# Reshaping a minibinder for a bacterial deoxynucleoside kinase domain-containing protein

Our target was a bacterial deoxynucleoside kinase domain-containing protein: MRCVFVGLEYSGKSTLIDLLTAYYRQRSLRVHGDDHFTIPDSTLSPESRAAYVDYPNDVKERLQRMQLQYHVEVMRNYDHVMIAGWHIEEAIYSEMYGEDPENPYYPRYAYRHQRLYEVQVLESRLPDVVLIHVTASDDKIRARMAEQPHQYPIIKSDDVPELRQRFAAEVDKSLFTHKGLLVEIDTTDSTPQQSLDELLGKTEPLITQGELALRHLPVPEGPYDVVYENGERRMVPKSE

Our starting point was this 74-residue minibinder: SEKLELFALTLEYLAETLQNYGGGQETIERLVAAAKQFTPDEKKEARKILDDFIEKYKDDPDVVAQAKYIKSFA

This is the structural model for those sequences.
Amino acid sequence: MRCVFVGLEYSGKSTLIDLLTAYYRQRSLRVHGDDHFTIPDSTLSPESRAAYVDYPNDVKERLQRMQLQYHVEVMRNYDHVMIAGWHIEEAIYSEMYGEDPENPYYPRYAYRHQRLYEVQVLESRLPDVVLIHVTASDDKIRARMAEQPHQYPIIKSDDVPELRQRFAAEVDKSLFTHKGLLVEIDTTDSTPQQSLDELLGKTEPLITQGELALRHLPVPEGPYDVVYENGERRMVPKSE
Amino acid sequence: SEKLELFALTLEYLAETLQNYGGGQETIERLVAAAKQFTPDEKKEARKILDDFIEKYKDDPDVVAQAKYIKSFA
């Protein structure tokens, strides 16, 4: 299943992504996961990701714009993909917070050409992506913000009602919504496991018989082992 | 057998993936792994399934090329 998760910060989106990733990995599926806000984590060292905060703003904006296209290719090349945010969250948070120097989305979309481009060009290349919209009540969002504040928060408590409306509007504009590929998960009164069970139940009818059959075929052995010799990383062919 | 039915269904999924996305690397790798692990009798049936599949998709050179690649391991 190829999917994009969207939802307000503190909606429980990241917890669901982690749980679904673990669920698929327990079934020997190769899952590619990425967040639109960050550069692909599988290709950067922890040191480089930490240094990203200090990159020039124009470089960061350029990389984020390129990442929208990169995620199209990731979703085309892999069978099991979980992208967080993508063009939907980028549009919402950049419009709301892209001029605030204290916000992680500063500066964003100042030179963005068209909103229509992202829906018509990006989504039209992806015929079967599942859009997963994760929500919680305004009171629950605000309670989570107060109890466990993020180090670099995006949203403001007073903005939660407007952000809810903006997410609903962007989800309604998506081509995936009108193809019957929208799944909505409200985490307000659910445990993380209950939310995962609901997500699995709602996505099961969207999985084809061919994709289900794939999950039962043998997993190929990787051609190499990774070994460390004298502090150097080496790729060694497996003996067969 | 169930293994051969899963193989045939996964070939149809590969054709859909190639036609819609042009990708499917994991699907190809799993089909190859299955073809290698079949018994001699299962390999005989898998080659027949692949021949029927190649005829079905004969007008799609990318699908045919991948099916012939997978068949080389059966």

Let's look at the site. On one side, the target offered a charged patch around R2, R30, R76, D79 and D128. On the other, a helix and loop exposed the nonpolar A213, L214, L217 and P218. The binder lay across both with its first two helices.

Every structure and binding verdict here came from prediction, and none was measured. Each step was built on and compared with the best design so far, which I'll call the reference.

## Step 1: T17->I and E26->D

In binder helix 1, T17 grazed target R2 and D79. In helix 2, E26 rested against target R30, near the like-charged D79. This variant's predicted binding fell far short of the reference. It could not be placed confidently on the target, leaving no contacts to explain why, and it was dropped.

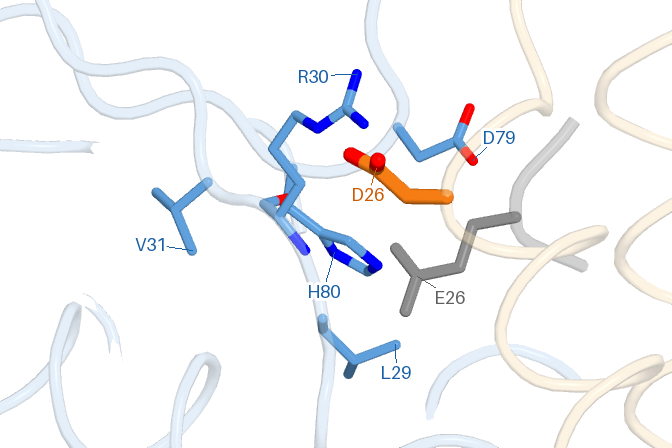
E26->D is shown with the old side chain gray, the new one orange, and target residues including R30 and D79 blue. The close-ups each come from a single predicted structure, whose polar contacts are dashed; the description keeps to bonds found in a majority of the models.

## Step 2: Y21->W and E26->V

Binder Y21 nestled among target R2, R76, L126 and P127 and hydrogen-bonded to R76 and D128, while binder E26 leaned on target R30. The predicted consequence for complex formation was a large loss. No reliable arrangement emerged, and the pair was discarded. The bulkier ring, the missing carboxylate or both may have been responsible.

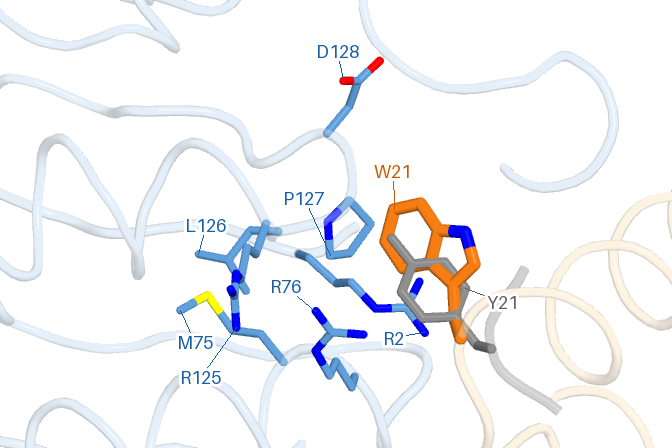
Y21->W appears among target R2, R76, P127 and D128.

## Step 3: L6->P and Y21->N

Here Y21 changed along with binder L6, which touched target A213 and H216 from helix 1. Predicted affinity stayed about where it was, so the reference stood. P6 still met target H216, and N21 kept the backbone hydrogen bond to target R76. A new backbone bond between binder G23 and that arginine may have offset the lost ring.

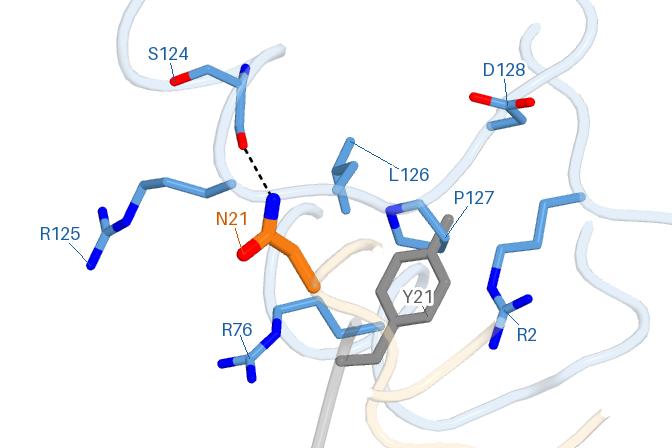
Y21->N is drawn with target R76, R125 and L126.

## Step 4: E16->F and T17->K

In binder helix 1, E16 had no lasting partner, and T17 only brushed target R2 and D79. This variant outperformed the reference in predicted binding, and both replacements were carried forward. F16 lay against target D128, while K17 formed a salt bridge with target D79, despite the positive R2 nearby. Either contact could have helped.

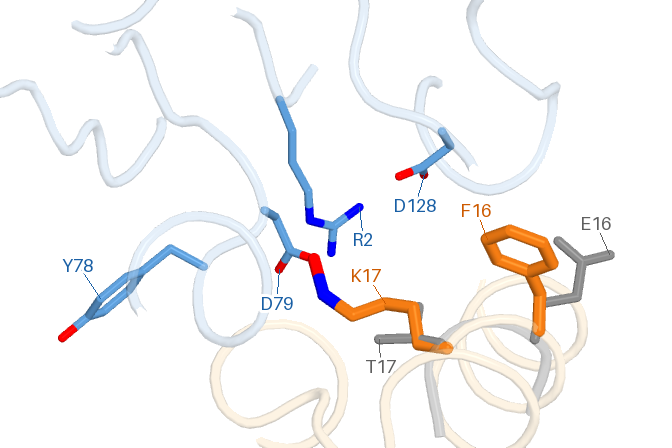
T17->K and E16->F appear beside target R2, D79 and D128.

## Step 5: Q25->D

Binder Q25, in helix 2, made glancing contact with target R30. The computed effect on complex formation was a gain, and D25 was kept. It sat near target D79, a like charge, so the contacts at this stage did not explain the benefit.

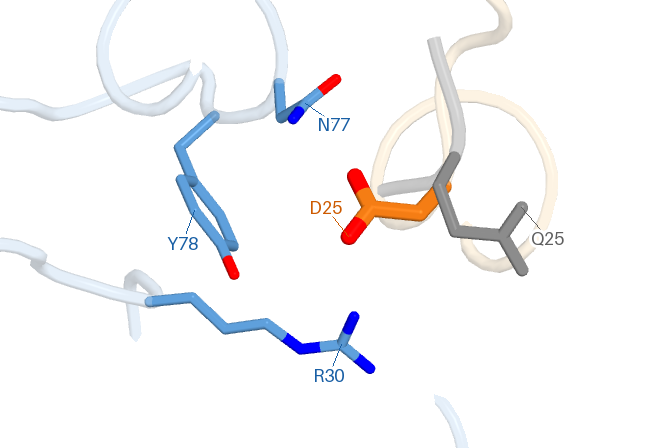
Q25->D is shown with target R30, N77 and Y78.

## Step 6: G23->N

G23, in the loop joining the binder's first two helices, had no steady hold on the target. With asparagine there, predicted affinity rose, giving us a new reference. N23 hydrogen-bonded to the backbone of target R76, although binder Y21 lost its bond to the backbone of target D128. A side chain able to reach the target probably helped anchor the loop.

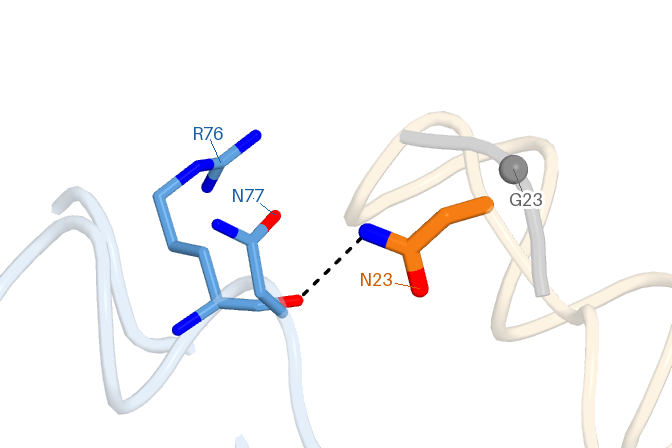
G23->N appears next to target R76 and N77.

## Step 7: A34->M

Binder A34, in helix 2, sat against target P218. The variant's modelled binding paralleled the reference, and alanine stayed. Methionine also reached target L217, but binder T10 and T27 lost hydrogen bonds to the target, perhaps cancelling the extra packing.

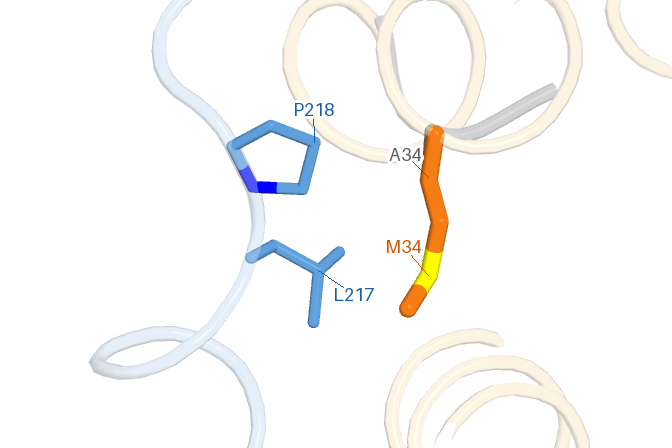
A34->M is drawn with target L217 and P218.

## Step 8: K17->I

Binder K17 lay against target R2 and paired with target D79. For complex formation, the prediction was a loss, so lysine remained. Isoleucine hardly reached either residue, and binder Y13 lost its hydrogen bond to target R2. A nonpolar side chain apparently suited this charged patch poorly.

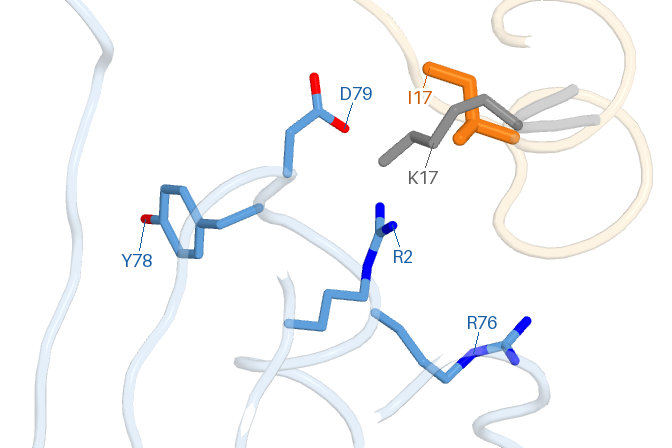
K17->I is shown near target R2 and D79.

## Step 9: K17->S

Next, the same salt-bridging lysine became a small, polar serine. Expected affinity fell, and the reference held. S17 only skimmed target D79, and binder T10 and Y13 lost hydrogen bonds to the target. Polarity alone seemed insufficient without lysine's reach and positive charge.

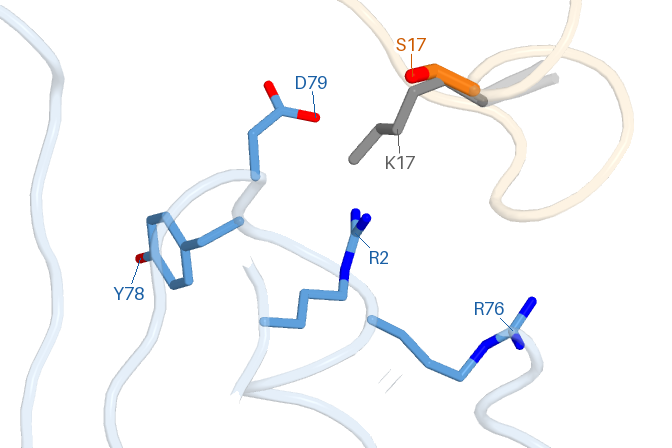
K17->S appears with target R2, Y78 and D79.

## Step 10: F7->E and A33->Y

Binder F7, in helix 1, grazed target L217, while A33, in helix 2, met target P218 and P220. This variant greatly underperformed the reference in predicted binding and was dropped. E7 remained peripheral and Y33 added target V219, but binder T10 and R30 lost hydrogen bonds to the target backbone. The ring may have wedged the surfaces apart, or the new charge may have unsettled the binder.

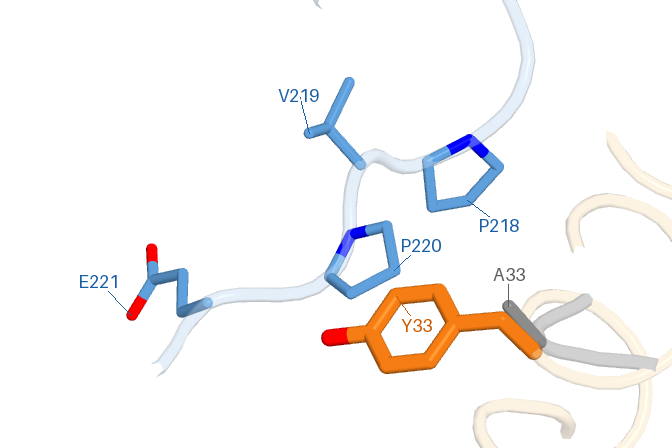
A33->Y is drawn beside target P218, V219 and P220.

## Step 11: E26->Q and A33->G

Binder E26 touched target R30 and hydrogen-bonded to its backbone, while binder A33 rested on the target's loop prolines. The modelled consequence for the complex was a large loss, and neither replacement survived. Q26 kept those contacts, but G33 scarcely reached target P220, and contacts with target L214 thinned. Lost charge, lost packing and glycine's tendency to loosen helices were all plausible causes.

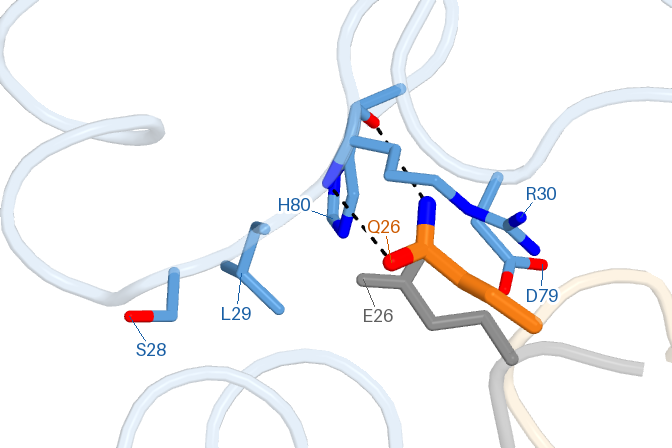
E26->Q is shown with target R30, D79 and H80.

## Step 12: T27->A and Y69->F

Binder T27, in helix 2, hydrogen-bonded to target D79 and touched L214. Binder Y69, in helix 4, had no consistent contact. With both replacements, predicted affinity rose, and this became the reference. A27 made little contact, F69 settled against target M235, and binder E26 reached target L214. Closer nonpolar packing may have outweighed the lost bond, though we cannot credit either replacement alone.

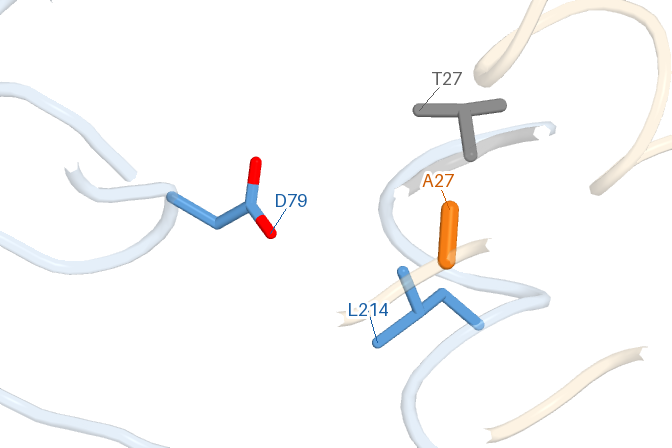
T27->A appears beside target D79 and L214.

## Step 13: Q37->V

Binder Q37, in helix 2, leaned on target P218. The variant's computed binding roughly matched the reference, which was retained. Valine touched the same proline, suggesting that this contact did not need an amide.

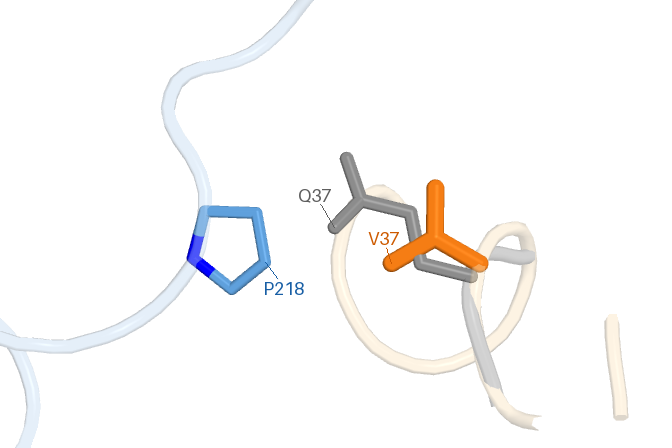
Q37->V is drawn with target P218.

## Step 14: F16->E and K17->T

These replacements restored the binder's original residues, where F16 had covered target D128 and K17 had paired with target D79. The predicted result for complex formation was a loss, so both were rejected. E16 only brushed target T208, and T17 made no salt bridge. That fitted the other replacements of K17, but left the separate value of F16 unknown.

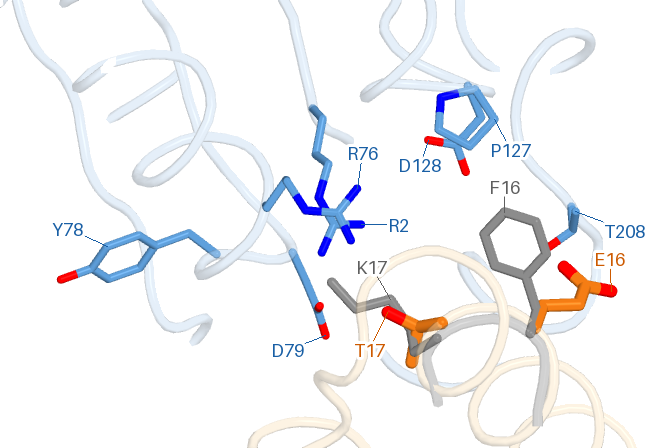
K17->T and F16->E appear with target R2, D79, D128 and T208.

## Step 15: L6->N and N23->I

Binder L6 touched target A213 and H216, and binder N23 bonded to the backbone of target R76. Predicted affinity was about unchanged, and the reference stayed. N6 retained target A213, I23 met target N77, and binder Y21 gained a backbone bond to target R76. The loop apparently had more than one way to hold on.

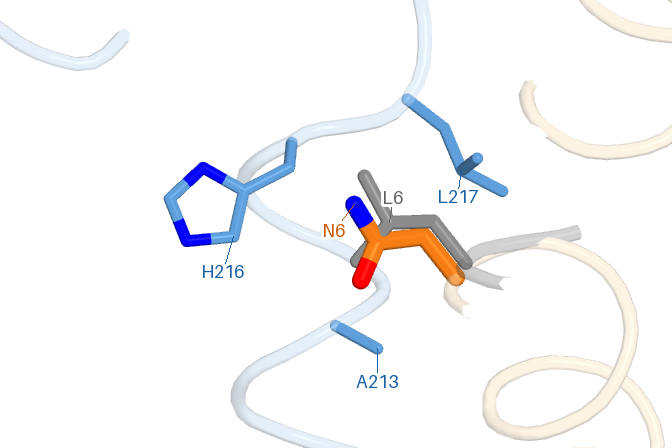
L6->N is shown near target A213, H216 and L217.

## The design and its lessons

The best design came from step 12 and carried E16->F, T17->K, G23->N, Q25->D, T27->A and Y69->F: SEKLELFALTLEYLAFKLQNYGNGDEAIERLVAAAKQFTPDEKKEARKILDDFIEKYKDDPDVVAQAKFIKSFA

Its predicted binding was far better than the start's, with a confidently modelled interface. Here D25 formed a salt bridge with target R233, a possible late clue to step 5.

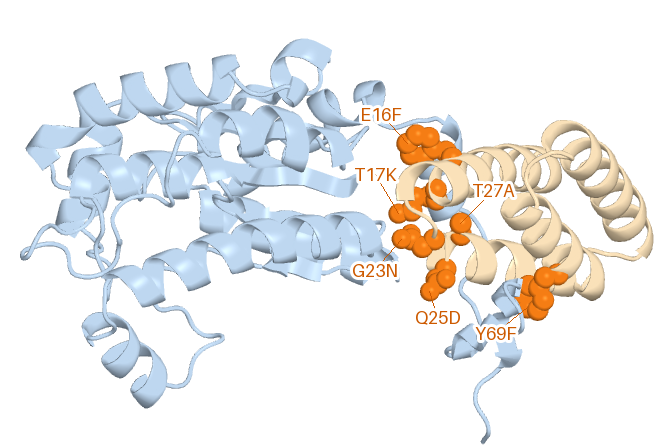
The final complex is shown with the target pale blue, the binder pale orange, and side chains that differ from the start as orange spheres.

So what did this target want? The predictions favored a long, positive side chain at binder position 17 facing target D79, an aspartate at 25, and a side chain at 23 that reached target R76 or N77. Phenylalanines at 16 and 69 and alanine at 27 were favored only as members of pairs. Binder L9, T10, Y13, R30 and L31, never replaced, supplied packing and hydrogen bonds along the target's stretch from Q209 to L217.

Binder positions 6, 34 and 37 tolerated the replacements tried, and 21 accepted asparagine. The predictions argued against short or nonpolar residues at 17. They also favored keeping glutamate at 26 and alanine at 33: every variant that changed either fared far worse, though always with another replacement alongside.